# Designing an antibody Fv against a plasmid stabilization system protein

Target, a plasmid stabilization system protein from the Microgenomates group: MRITPSTQFDEDLENLSKKDNILLKRVIKTLSLLGENPRHPSLRLHKLIVEGVHSVSVTMKVRIIFRIRNNEAILLRIGNHDEVY

Starting Fv, each chain numbered sequentially: VH: DVQLQESGPSLVKPSQTLSLTCSVTGDSISSNDWSWIRKFPGNRLEYMGYVSKDGSTGYNPSLKSRISITRDTSKNQYYLDLNSVTTEDTATYYCANRSRRYWGQGTLVTVSA VL: DIVLTQSPATLSVTPGNSVSLSCRASQSVESYLHWYQQKSHESPRLLIKFVPLQISGIPSRFSGSGSGTDFTLSINSVETEDFGMYFCQQSPDDFDTFGGGTKLEIK

Predicted structure:
């Protein structure tokens, strides 16, 4: 599955990963898994109420919100649970 | 469709303050972080600093004693002030958002007696 | 201070061939490395942010790889529009050191 970050995702990631290389490495790994196997159990994929919108876990607290269209994941947001829902 | 445009003098004398304005359209200055970057003759790029949406700043340590980045949310503009310039400050100056996806066209500033 | 060394300084290529541009950091920058393109008379254009994450709208022929100290920007099947300068940059917390650039030119 093709992975395409939005501008908002890029800004979220820069803010969230500043001086946190462990988180940045987990984001990169999570996105690699999402592209190769979106059903991988470690992703903890959830379908959200908004049609075509899903979330996956990066850590226990950090999730990525994305839209699926035409075998493409458009990354919308990343952040702590309360900040991205 | 965010657009940035630099304005200010193209010539500044040594020891003076270089002052530039970045005008932003298509986004509110108060909802984003904004930065200044310069390109020297010979194609070397230098990140100068930023102002955050909450008004806090971060500056390149090599410039910290000379640089100030400020903003005016009512004019939707942010500013660069670089004090005590020398000929080594001759460069093309760019404004850009902090994520560096949107850039101005650049303005050449020459520091010469 | 972190020094980013780009090599080669100039790379000549015939359109349709593939190339690799190197960026080496003097100490580990982990994945906090970014790549830019700057064509003549244009502003810099962000291609890759936090290697290997590609910016939306960038052609898929551009890809970034590496971590730590050794990084590569790859361009599969170079097109005539790809000629220009390429810069690497490390994360803002060490105040955004840029490499010296690689000029990609037509052979």
């Amino acid at each position: 599955m093709r992975i395409t970050p939005s501008t908002q995702f890029d800004e979220d990631l820069e803010n969230l990963s500043k001086k946190d290389n462990i988180l940045l490495k987990r984001v990169i790994k999570t996105l690699s898994l999402l592209g190769e196997n979106p059903r991988h159990p470690s992703l903890r994929l959830h379908k959200l109420i908004v049609e075509g919108v899903h979330s996956v876990s990066v850590t226990m607290k950090v999730r990525i919100i994305f839209r699926i269209r035409n075998n493409e994941a458009i990354l919308l947001r990343i952040g702590n649970h309360d900040e991205v829902y | 469709d965010v657009q940035l445009q630099e304005s200010g003098p193209s010539l500044v004398k040594p020891s003076q303050t270089l002052s530039l304005t970045c005008s932003v359209t298509g986004d509110s200055i108060s909802s984003n972080d904004w930065s200044w970057i310069r390109k020297f003759p010979g194609n070397r790029l230098e990140y100068m600093g930023y102002v955050s949406k909450d008004g806090s700043t971060g500056y390149n340590p090599s410039l910290k004693s000379r640089i100030s980045i400020t903003r005016d949310t009512s004019k939707n503009q942010y500013y660069l002030d670089l004090n005590s310039v020398t000929t080594e400050d001759t460069a093309t100056y760019y404004c850009a958002n902090r994520s560096r996806r949107y850039w101005g066209q650049g303005t050449l500033v020459t520091v010469s007696a | 201070d972190i020094v980013l060394t780009q090599s080669p300084a100039t790379l000549s290529v015939t359109p349709g061939n593939s190339v690799s541009l190197s960026c080496r950091a003097s100490q580990s920058v982990e994945s906090y490395l970014h790549w830019y393109q700057q064509k003549s008379h244009e502003s810099p254009r962000l291609l890759i942010k936090f290697v290997p994450l590609q910016i939306s709208g960038i052609p898929s022929r551009f890809s970034g790889s590496g971590s730590g100290t050794d990084f590569t920007l790859s361009i599969n099947s170079v097109e005539t529009e790809d000629f220009g300068m390429y810069f690497c940059q490390q994360s803002p917390d060490d105040f955004d050191t840029f490499g010296g650039g690689t000029k990609l030119e037509i052979k």

All structures and binding effects described here are computed predictions, and none has been measured.

## Loops facing the target's helices

What happens with VL F50→H? The edit is a predicted loss. F50 rests against target L13, E14 and L24, a partly hydrophobic surface that suits phenylalanine. The histidine variant cannot be placed reliably, so its contacts offer no explanation.

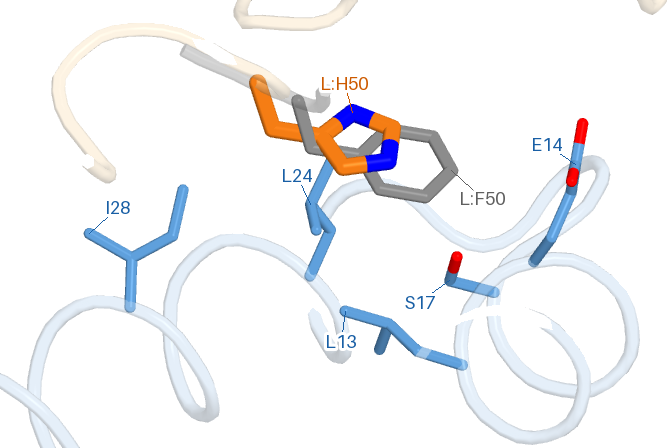
VL F50→H near target L13, E14 and L24, with the old side chain gray, the new one orange and target residues blue. In every panel, a dashed line is a polar contact in that particular model; the discussion ignores those that don't recur across predictions.

How does VH R101→Y + VL L53→Y fare? It is predicted to destabilize the complex. R101 hydrogen-bonds to target T7 and forms a salt bridge with D10, while VL L53 touches target L31. The variant's binding mode is uncertain, and neither tyrosine can be singled out.

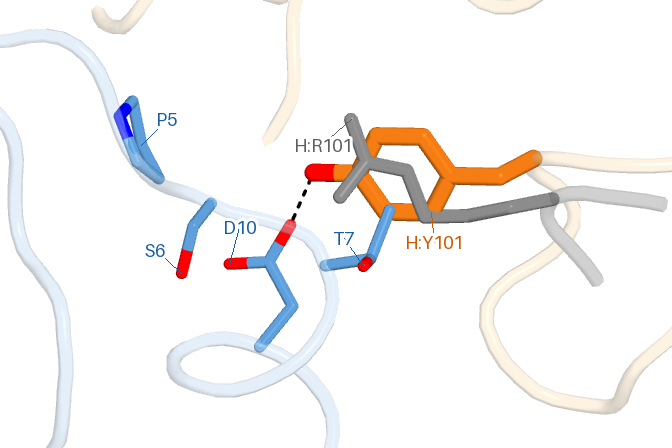
VH R101→Y near target T7 and D10.

What about VH S99→R + VL D93→P? The result is a large predicted loss. S99 only grazes target E11 and E14, and VL D93 lies against target K18. Arginine might seem suited to the glutamates, but it adds bulk, and proline constrains a loop. Without a dependable model, either could be responsible.

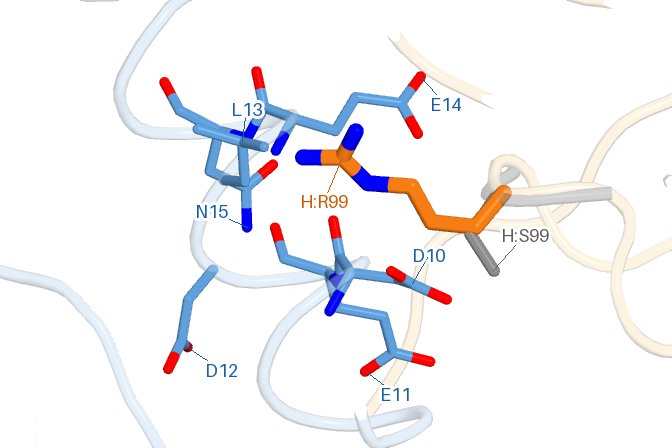
VH S99→R near target E11 and E14, overlaid on the parent's pose.

Is VL D93→T tolerated? It is predicted to be deleterious. Threonine removes a negative charge beside target K18, as proline did. That may cost some attraction, although the variant's placement is too uncertain to tell.

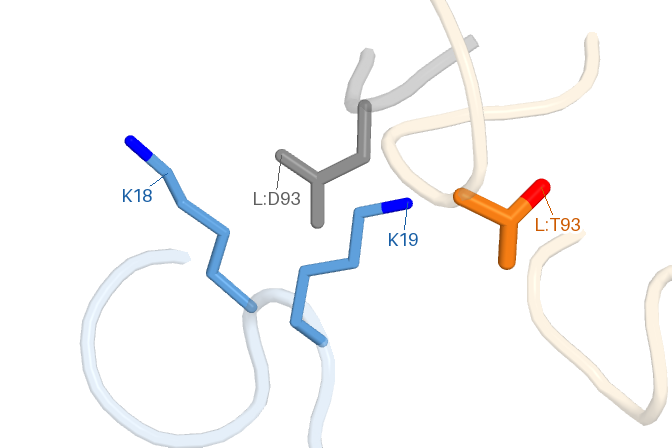
VL D93→T near target K18 and K19, overlaid on the parent's pose.

What does VH D33→E + VL Y32→H do? The pair gives a predicted loss. D33 has no consistent target contact, whereas VL Y32 hydrogen-bonds to the backbone of target S17 and N21 and touches N21 and L24. Histidine may be too short for this role, but the edits are not separated and no clear pose emerges.

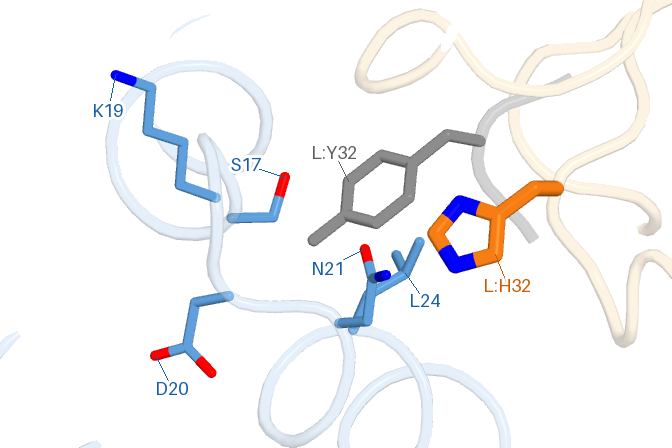
VL Y32→H near target S17, N21 and L24.

## Aromatic positions and their surroundings

How does VL F50→N compare with the parent sequence, still the starting Fv? It is predicted to be neutral and is not kept. Asparagine retains target L24 but gives up L13 and E14, and the salt bridge from VH R100 to target E14 disappears. These contacts seem dispensable, which leaves histidine's earlier result unexplained.

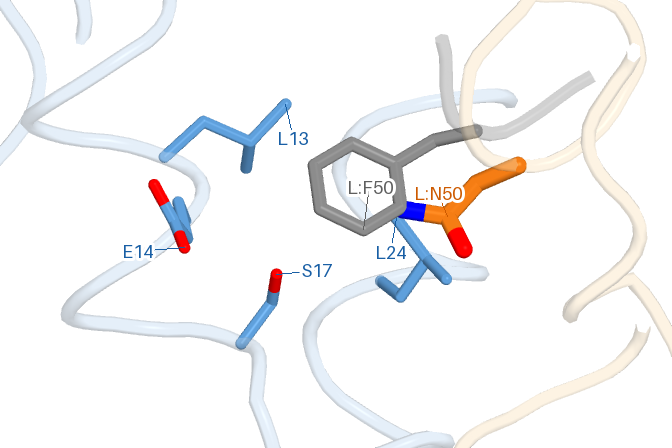
VL F50→N near target L13, E14 and L24.

What follows from VH N32→W + VH Y50→F? The variant is predicted to destabilize the complex. N32 merely brushes target E11, and VH Y50 makes no lasting contact. With little to lose directly and no trustworthy model of the variant, the contacts do not explain this.

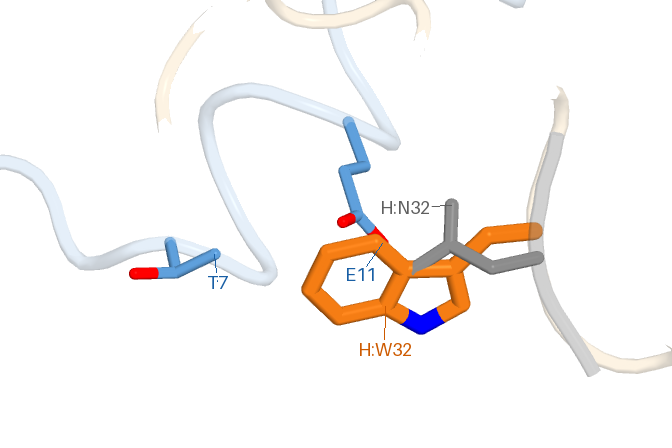
VH N32→W near target T7 and E11, overlaid on the parent's pose.

Can VL Y32→L + VL F50→L stand in for two rings? This is another predicted loss. Both rings touch target L24, which leucine could suit, but leucine cannot make the tyrosine's side-chain hydrogen bonds. That is only a possible cause, since the edits come together and the pose is unresolved.

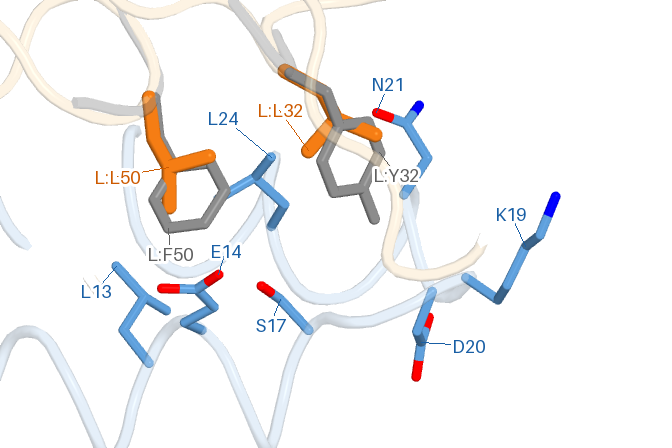
VL Y32→L + VL F50→L near target L13, S17, N21 and L24, overlaid on the parent's pose.

How does VH R101→Y + VL I55→P perform? It is predicted to be deleterious. The arginine's charge pairing with target D10 is removed, and proline replaces a residue that only skims D10. No reliable structure shows which edit matters.

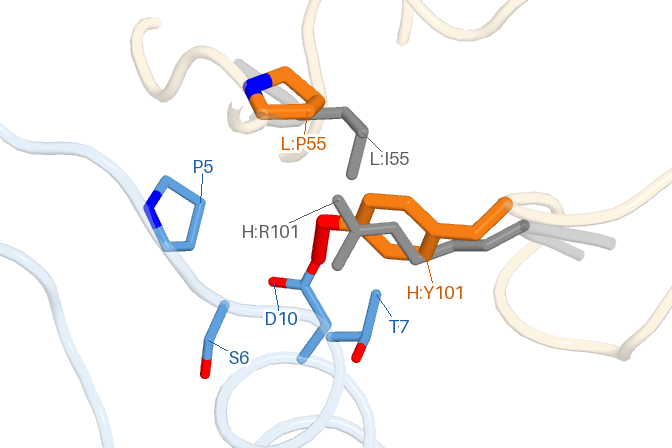
VH R101→Y + VL I55→P near target P5, T7 and D10.

## The first and second VL loops

What is the effect of VL Y32→R + VL Q54→V? It is a predicted gain, and the variant becomes the parent sequence. Like tyrosine, arginine hydrogen-bonds to the backbone of target S17 and touches L24, and it also bonds to N21. Valine lightly meets target I3, T4 and P5, where glutamine only grazed P5. Elsewhere, VH R101 reaches target S6, and VL I58 gains a backbone hydrogen bond to target R2. Valine's preference for extended backbone may help, though the edits share the credit.

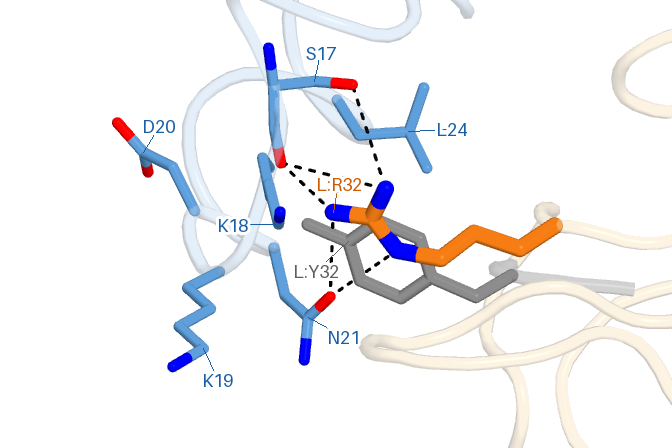
VL Y32→R near target S17, N21 and L24.

And VL E30→K + VL L53→E? The pair is predicted to destabilize the complex greatly. In the parent, E30 touches target N21, and VL L53 sits among target P5, I28 and L31. Lysine could repel nearby target K25, and glutamate brings charge to a hydrophobic patch. Both ideas are inferences, as the variant has no well-defined pose.

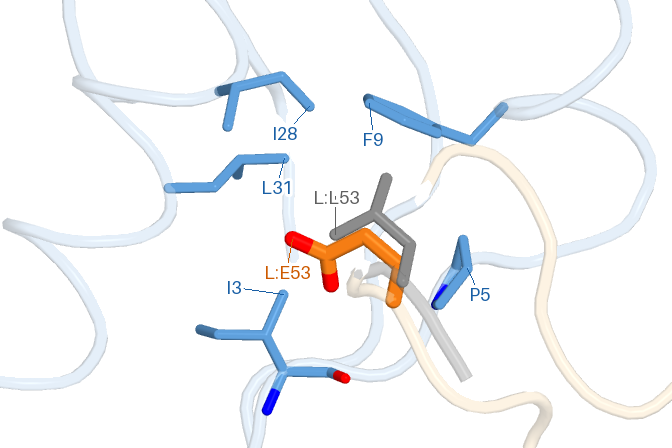
VL L53→E near target P5, I28 and L31, overlaid on the parent's pose.

What does VL P52→I change? It brings a large predicted gain and is carried forward. Proline touches only target I28, whereas isoleucine covers I28, L31 and S32. VL F50 now reaches target I28, VL L53 reaches target I3, and VL K49 forms a salt bridge with target D10. VH R101 loses target S6, and VL F50 loses target E14. The larger nonpolar side chain probably fills the helix face better, and removing proline may let the loop settle.

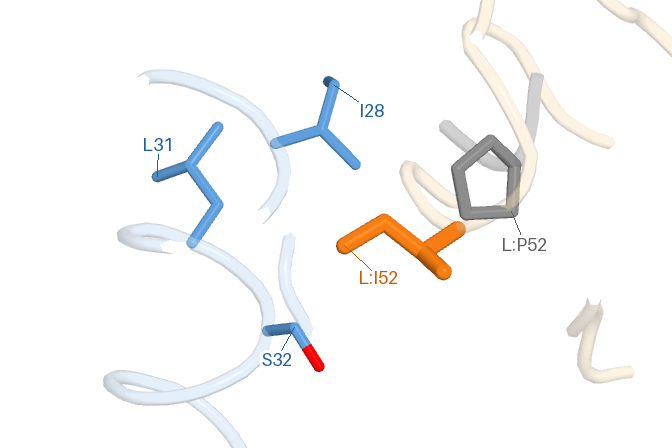
VL P52→I near target I28, L31 and S32.

## The target's N-terminal segment and adjoining helices

What does VH R101→Y do alone? It is predicted to be neutral, so arginine stays. Arginine hydrogen-bonds to the backbone of target P5, touches T7 and pairs with D10. Tyrosine touches T7 and D10 and hydrogen-bonds to D10, apparently a fair exchange. The earlier predicted losses with this edit may therefore reflect its partner edits or the different parent.

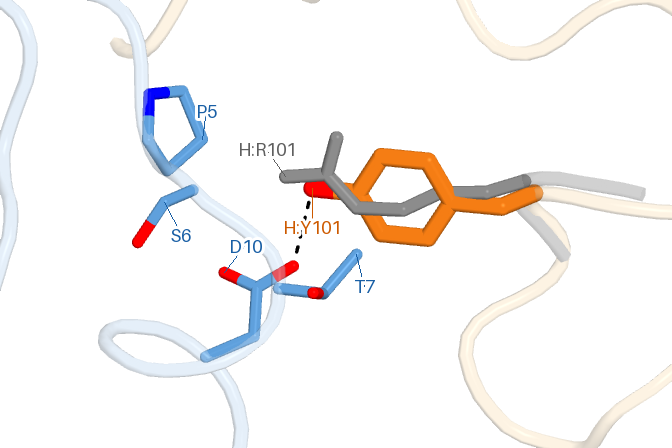
VH R101→Y near target P5, T7 and D10.

Does VL L53→I matter? Yes, it is a predicted loss. Leucine reaches target I3, P5, L31 and L75, while isoleucine keeps only P5 and L31. Neighboring contacts also go: VL S31 with target I28, VL I52 with target L31, and VL V54 with target R2. VH R98 also ends up near the like-charged target K18. Branching closer to the backbone seems to fit this pocket less well.

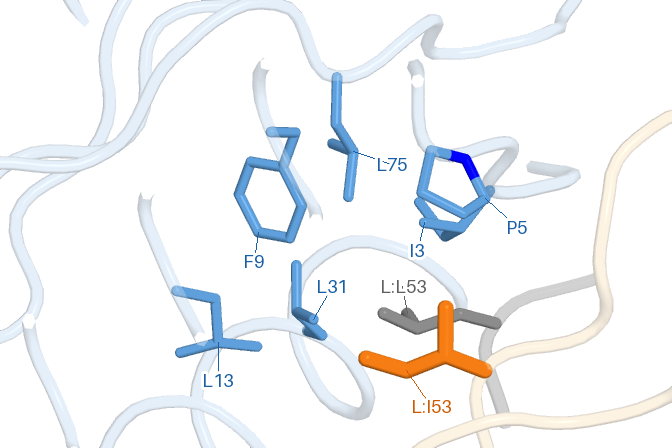
VL L53→I near target I3, P5, L31 and L75.

What comes of VL E30→D + VL F50→H? The pair is predicted to be beneficial and becomes the parent sequence. Glutamate only touches target N21, but aspartate hydrogen-bonds to it and forms a salt bridge with K25. Histidine keeps the phenylalanine's contacts with target L24 and I28 but loses L13, and VL I55 loses target P5. Aspartate's new bonds are a plausible cause, though not an isolated one. Histidine alone was a predicted loss in the starting Fv, so context appears to matter.

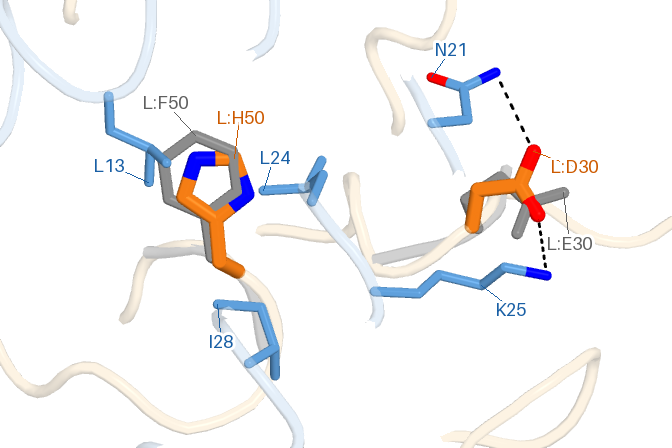
VL E30→D + VL F50→H near target N21, L24, K25 and I28.

How does VL S31→L + VL V54→T turn out? It is predicted to be strongly deleterious and is not kept. Leucine adds target K25 to serine's contact with I28. Threonine preserves valine's contact with target R2 and its backbone hydrogen bonds to I3 and T4. The only contact lost is between VL L53 and target L75, which hardly explains so large an effect.

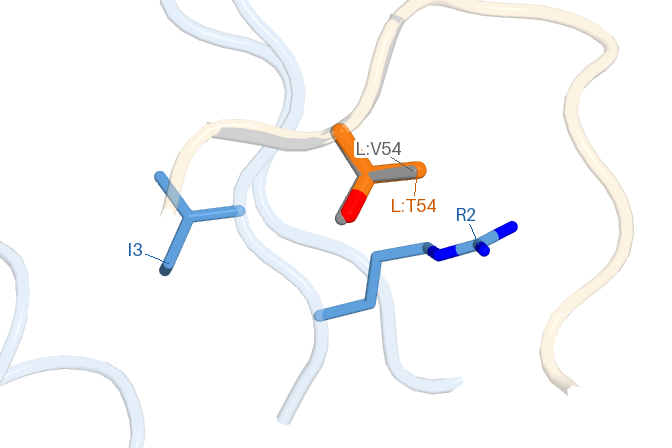
VL V54→T near target R2 and I3.

## What the target wants

The best design carries VL E30→D + Y32→R + F50→H + P52→I + Q54→V with VH unchanged, a large predicted gain over the start.

Its sequence: VH: DVQLQESGPSLVKPSQTLSLTCSVTGDSISSNDWSWIRKFPGNRLEYMGYVSKDGSTGYNPSLKSRISITRDTSKNQYYLDLNSVTTEDTATYYCANRSRRYWGQGTLVTVSA VL: DIVLTQSPATLSVTPGNSVSLSCRASQSVDSRLHWYQQKSHESPRLLIKHVILVISGIPSRFSGSGSGTDFTLSINSVETEDFGMYFCQQSPDDFDTFGGGTKLEIK

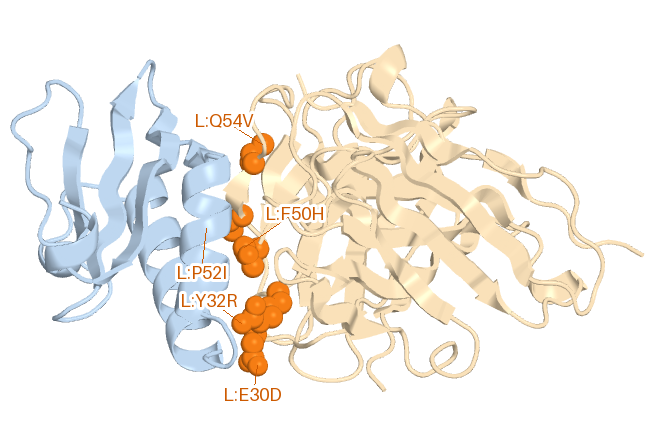
The final complex, with the target pale blue, the binder pale orange and side chains that differ from the start as orange spheres.

The predictions favor an interface carried mainly by VL. At its hydrophobic center, they favor isoleucine at VL 52 against target I28, L31 and S32, and leucine at VL 53 among target I3, P5, L31 and L75. Beside these, VL V54 makes backbone hydrogen bonds with the target's N-terminal strand.

Around that center, they favor aspartate at VL 30 for target N21 and K25, and a long hydrogen-bond donor, such as arginine, at VL 32 for target S17 and N21. Target D10 pairs with VL K49 and VH R101, where tyrosine can also serve. VL 50 covers target L24 and I28, and its preferred side chain appears to depend on its neighbors.

The predictions discourage replacing VL L53, even with isoleucine, or removing VL D93. They also disfavor lysine at VL 30, arginine at VH 99 and the VL S31→L + V54→T combination, although these edits were tested only in pairs.